# Reshaping a nanobody loop against a Streptomyces DUF4404 protein

The target, a DUF4404 family protein from an unclassified Streptomyces: MPTHELRTSLTTLREQAADPSLSPGERAHLADLVTRLEAAAAREDHSAEDHSAEGGLLEGLNQSLARFEINHPRIGATLNSIAHSLTSMGV

The starting nanobody: QVQLVESGGGLVQAGGSLRLSCAASGNISNIETVGWYRQTPGSQRELVATIDGKNGNFAGNTNYVDSVKGRFTISGDNAKNTVYLQMSSLKPEDTAVYYCNLKQKVSRKGIPLRYWGQGTQVTVSS

Let's begin with the site, which was mostly helical. The target offered hydrophobic surface at L58, L65, A83 and L86, alongside polar E54, N62, E69, N80, H84 and T87. Its loop regions added I70, N71 and V91.

Every structure here was predicted, and every change in binding was a computational model's judgment of those structures, with nothing measured. Residues are numbered sequentially along each chain, without an antibody numbering scheme. The swaps fell in the nanobody's third hypervariable loop, CDR3, and each was made on the best design so far, the working design. At first that was the starting nanobody, which the model could not place reliably on the target.

## 1. L113->I

The first swap, L113->I, left predicted binding about the same, so we kept leucine. The isoleucine lay against the target's A83 and H84, a reasonable setting for a hydrophobic side chain, but the starting pose was too uncertain for a comparison of contacts.

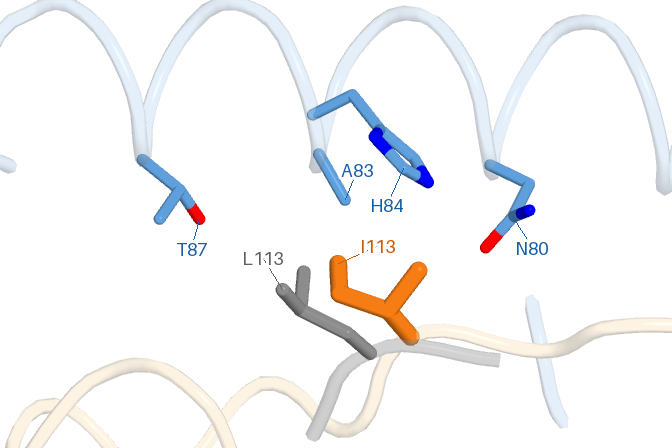
L113->I near target N80, A83, H84 and T87, with the old side chain gray, the new one orange and target residues blue. The close-ups each come from a single predicted structure, whose polar contacts are dashed; only those that persist from model to model count as bonds in the text.

## 2. R114->N

R114->N was predicted to impair binding, and arginine stayed. A long, positive side chain had become a short, neutral amide. Neither version settled convincingly on the target, so we could not trace the loss to a contact.

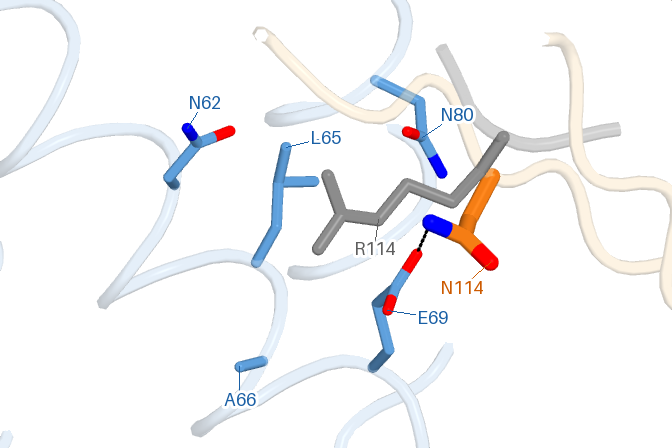
R114->N beside target N62, L65, A66, E69 and N80.

## 3. I111->R

With I111->R, predicted binding was weaker, and the swap was dropped. Putting a charge in place of a branched hydrocarbon can be costly in greasy surroundings. With both poses uncertain, that was only a possible explanation.

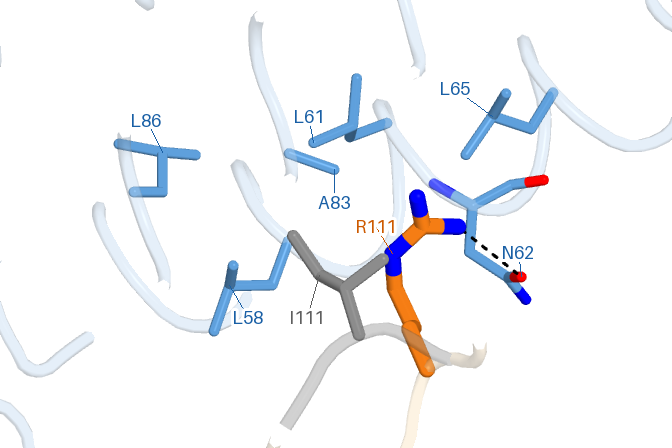
I111->R among target L58, L61, N62, L65, A83 and L86.

## 4. Y115->V

Y115->V brought a predicted loss, leaving the working design unchanged. Valine lacked tyrosine's reach and its ability to form a side-chain hydrogen bond, but there was no dependable pose to show whether either mattered.

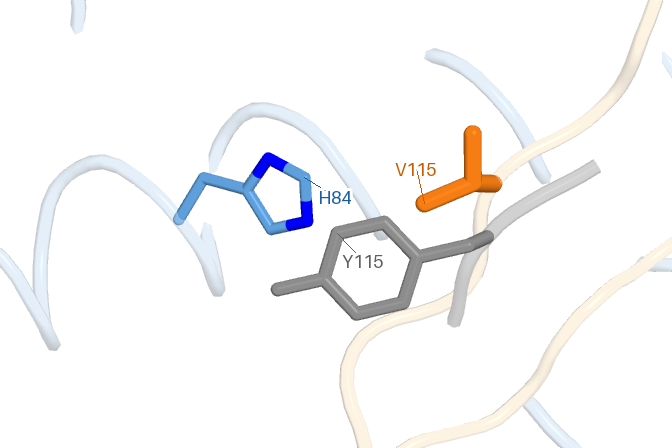
Y115->V next to target H84.

## 5. L113->G

L113->G was predicted to diminish binding and was set aside. Glycine removed the side chain and allowed the backbone more freedom. Either might have hurt, though the placement was unresolved before and after.

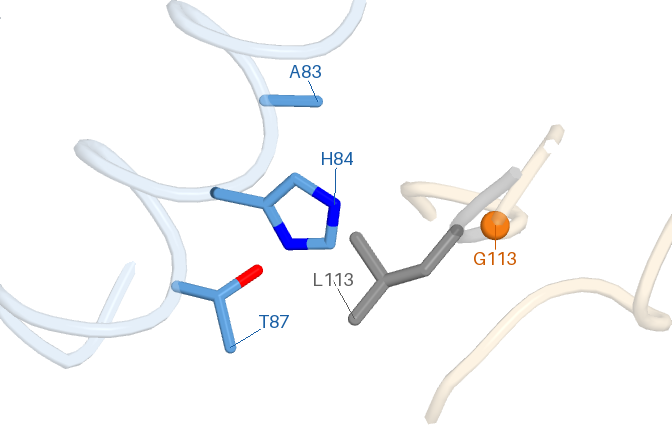
L113->G with target A83, H84 and T87.

## 6. R114->L

Predicted binding was weaker after R114->L, so we still held the starting sequence. A hydrophobic replacement had now lost to arginine, as the polar one had. Again, no trustworthy contacts told us why.

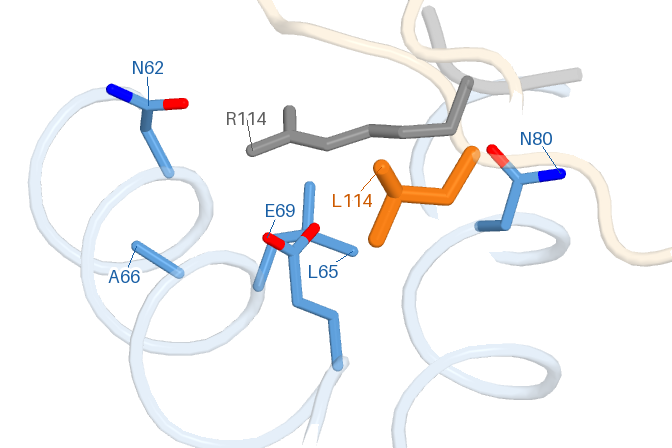
R114->L near target N62, L65, A66, E69 and N80.

## 7. P112->R

P112->R gave a predicted gain and became part of the working design. The nanobody now had a credible pose, in which the backbone of its R112 formed a hydrogen bond with the target's N62.

Notice that this was a main-chain bond. Proline restricts backbone shape and has no amide hydrogen to donate, so the benefit may have come more from removing proline than from adding arginine.

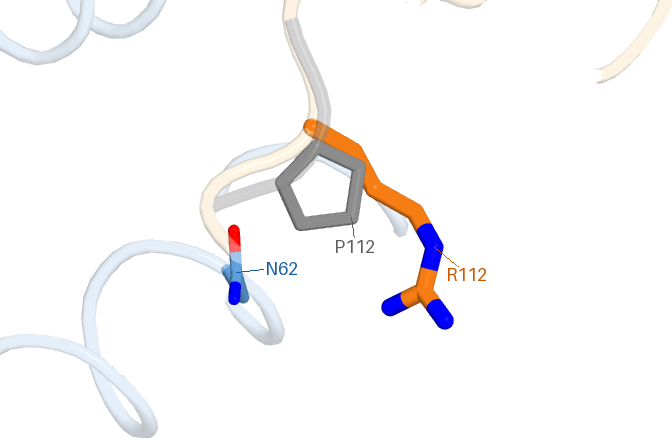
P112->R beside target N62.

## 8. Y115->D

Y115->D was predicted to improve binding, and we carried it forward with R112. Tyrosine had only grazed the target's N80 and H84, whereas aspartate formed hydrogen bonds with both. A short side chain bearing two accepting oxygens seemed well suited to this polar pair, offering something valine could not.

Other contacts shifted too. The nanobody's I111 gained packing against target V91, and its R112 against target N62, while its N101 lost a hydrogen bond to target E69.

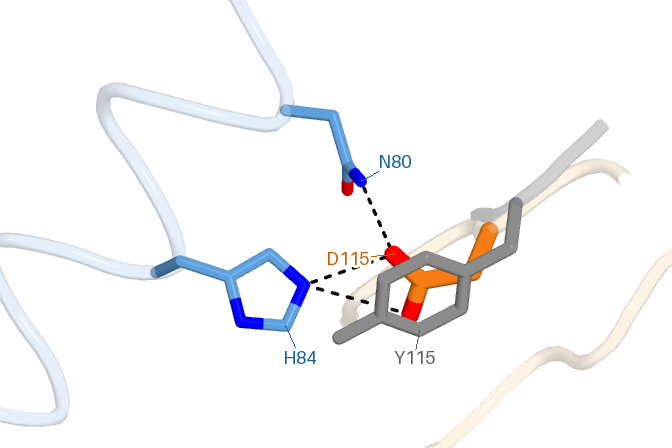
Y115->D with target N80 and H84.

## 9. D115->N

D115->N produced a predicted loss, so aspartate remained. Asparagine kept the hydrogen bond to target N80 but gave up the one to H84, and the nanobody's R112 no longer packed against target N62. Because aspartate and asparagine are nearly the same size, this step suggested that the carboxylate itself mattered, plausibly through its bond to the histidine.

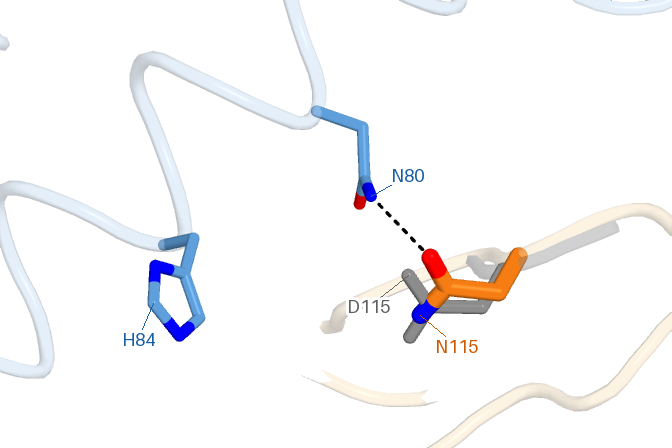
D115->N beside target N80 and H84.

## 10. R114->K

After R114->K, predicted binding was far weaker, and the swap was discarded. Arginine had rested against the target's L65, A66 and E69, with a salt bridge to E69 and a backbone hydrogen bond to N80. With lysine, the model could no longer position the nanobody with confidence. Keeping the positive charge was apparently not enough.

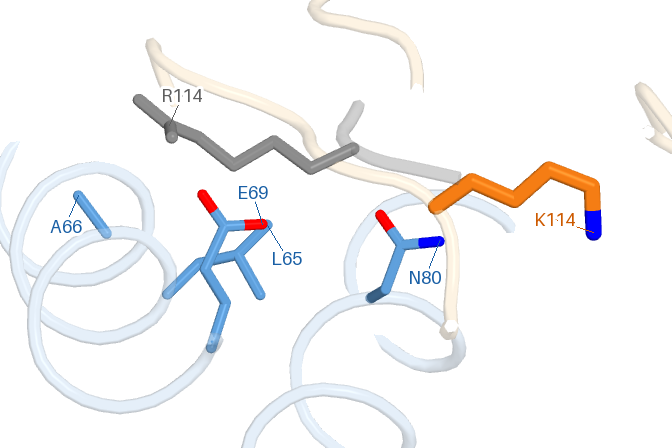
R114->K, with the variant laid onto the earlier design's pose, near target L65, A66, E69 and N80.

## 11. L113->M

L113->M was predicted to impair binding severely, and leucine stayed. It had packed against the target's A83 and H84, whereas the methionine variant had no reliable placement. Recall that isoleucine was tolerated and glycine was not, albeit in the starting sequence. Together these results hinted at a need for compact, branched bulk, which flexible methionine lacked.

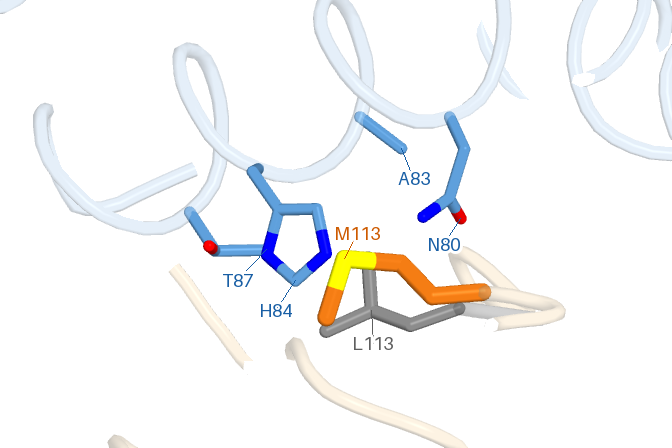
L113->M among target N80, A83, H84 and T87.

## 12. R114->S

R114->S delivered a large predicted gain and joined R112 and D115 in the working design. Serine kept the packing against target L65 and the backbone bond to N80, and it met E69 with a hydrogen bond in place of the salt bridge. Its predecessor's packing against A66 and E69 disappeared, as did a contact between nanobody Q44 and target I70.

The contacts alone did not explain so large a gain. Perhaps a small hydroxyl satisfied the glutamate without the cost of immobilizing a long side chain, a fit that asparagine, leucine and lysine may not have matched.

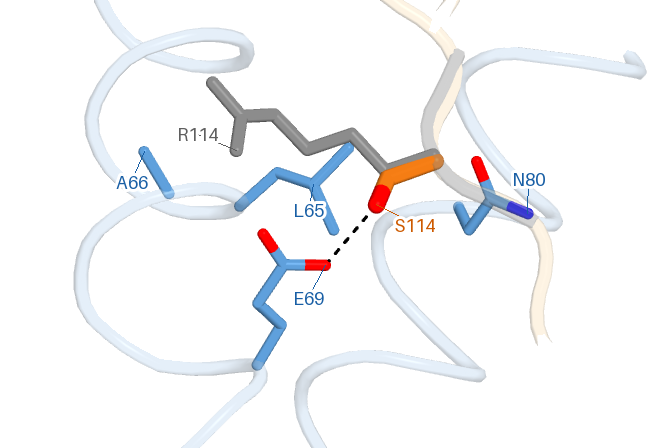
R114->S beside target L65, A66, E69 and N80.

## 13. R108->K

R108->K made no appreciable difference to predicted binding and was not retained. Neither side chain held a persistent contact with the target, which fitted that indifference. The nanobody's Q44 regained its packing against target I70 without evident benefit.

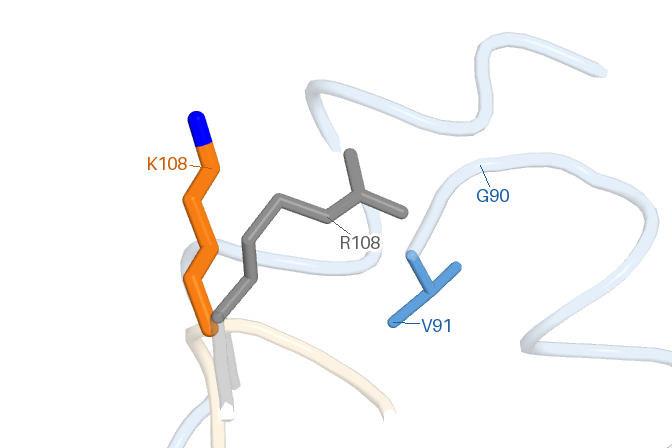
R108->K with target G90 and V91.

## 14. S114->F

A large predicted loss followed S114->F, so we kept serine. It had touched target L65 and formed hydrogen bonds with E69 and N80, but phenylalanine left the whole pose in doubt. The ring had no hydroxyl to offer the glutamate and may have been too bulky here.

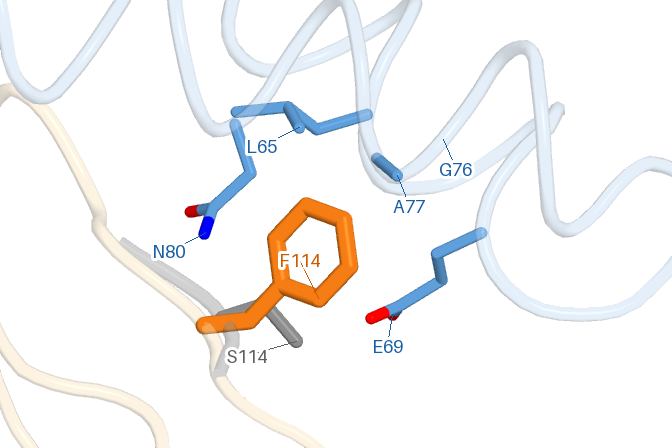
S114->F near target L65, E69, G76, A77 and N80.

## 15. S114->Y

S114->Y was predicted to diminish binding sharply, and serine stayed again. Tyrosine packed against target L65 and E69 and preserved the backbone bond to N80, but the hydrogen bond to E69 was gone. A hydroxyl at the far end of a ring seemed no substitute for one near the backbone.

Elsewhere, nanobody Q1 gained a hydrogen bond to target H84, and nanobody K109 a salt bridge to target D50. Those additions did not offset the loss.

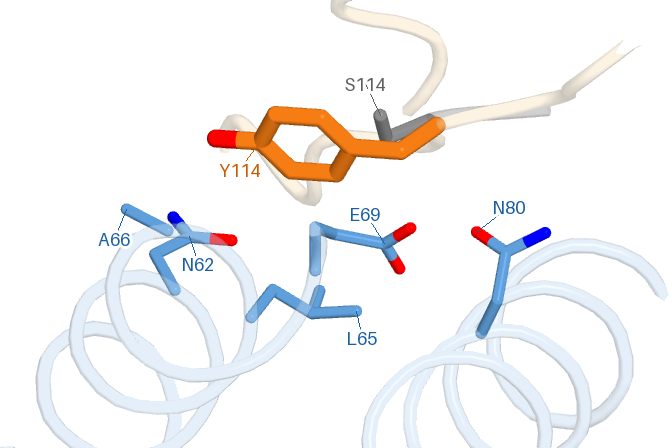
S114->Y among target N62, L65, A66, E69 and N80.

## 16. I111->F

Predicted binding was weaker with I111->F, and isoleucine was retained. It had nestled among the target's hydrophobic L58, A83, L86 and V91. Phenylalanine kept most of that packing and reached L61 and N62, but lost V91. Meanwhile, nanobody K109 came away from target L58, and nanobody Q44 picked up target I70. The larger, flatter side chain probably fitted this patch less well, despite its suitable chemistry.

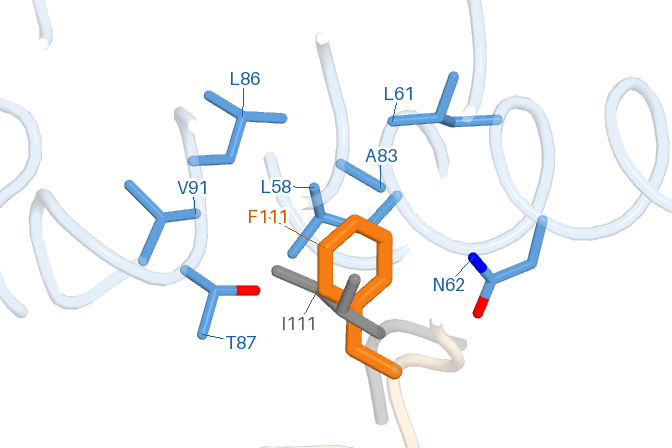
I111->F with target L58, L61, N62, A83, L86, T87 and V91.

## 17. R112->N

R112->N left predicted binding essentially level, so the working design kept arginine. Both residues packed against target N62 and formed a backbone hydrogen bond with it. This supported our reading of step 7: arginine's charge and length seemed dispensable once proline was gone.

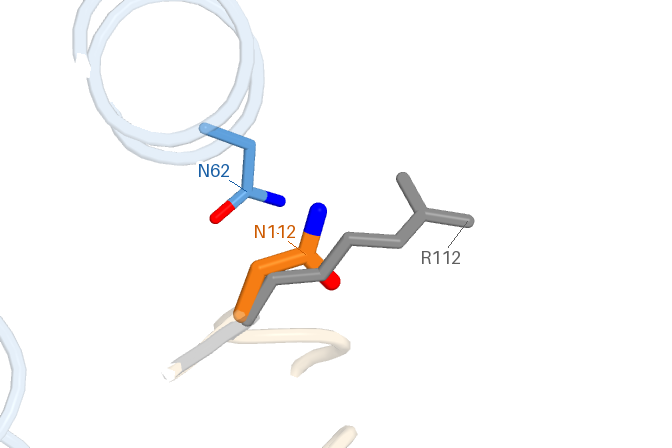
R112->N next to target N62.

## 18. K109->L

With K109->L, predicted binding was about unchanged, and lysine stayed. Lysine had lain against the target's L58 and V91, while leucine touched only V91. Neither the charge nor that particular contact with L58 appeared essential.

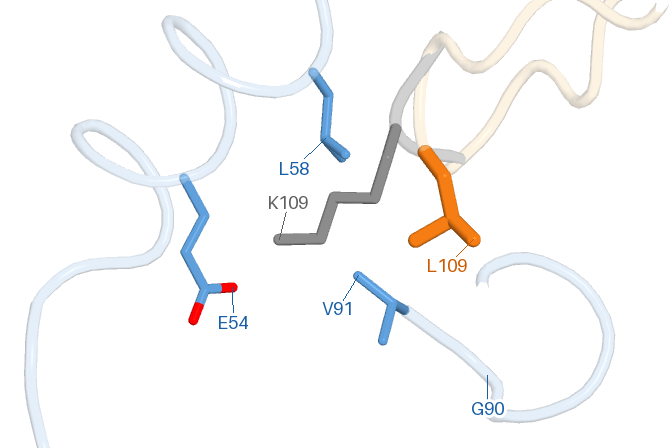
K109->L near target E54, L58, G90 and V91.

## The resulting design and what the target favored

The best design overall carried P112->R + R114->S + Y115->D. Its predicted binding was far stronger than that of the start, and its interface was modelled with confidence.

Its sequence: QVQLVESGGGLVQAGGSLRLSCAASGNISNIETVGWYRQTPGSQRELVATIDGKNGNFAGNTNYVDSVKGRFTISGDNAKNTVYLQMSSLKPEDTAVYYCNLKQKVSRKGIRLSDWGQGTQVTVSS

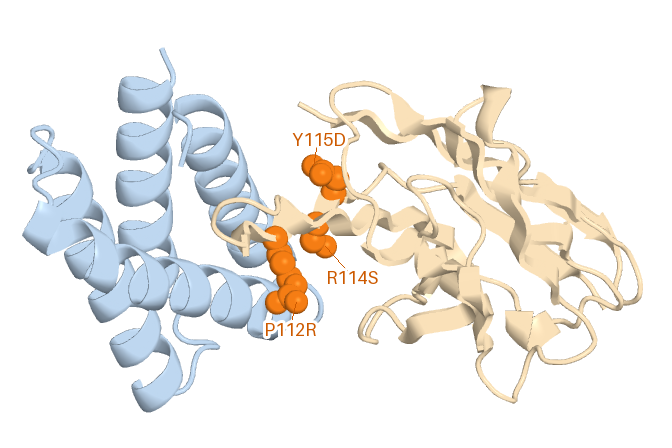
The whole final complex, with the target pale blue, the nanobody pale orange and the side chains that differ from the start as orange spheres.

So what did this target want from a binder? In the predictions, nanobody residues 111 to 115 formed the heart of the interface. Around them, the nanobody's K103 made a salt bridge to target E69, its G110 backbone bonded to target N62, and its V106 touched target T87. The framework took part too: W116 met target E69 and I70, Y37 target I70, Q44 target N71, and V2 target H84. These supporting residues were never swapped, so their importance went untested.

The predictions favored branched hydrophobic side chains at two positions: isoleucine at 111 for the target's L58, A83, L86 and V91, and leucine, or possibly isoleucine, at 113 for its A83 and H84. Between them, position 112 seemed to need a backbone able to bond with target N62, and arginine or asparagine served. Short polar side chains did best further along, with serine at 114 for target E69 and aspartate at 115 for target N80 and H84. Positions 108 and 109 tolerated the swaps tried.

The predictions argued against arginine or phenylalanine at 111, proline at 112, glycine or methionine at 113, lysine or an aromatic ring at 114, and losing the carboxylate at 115. Above all, they favored a close match of shape and hydrogen bonding over added bulk.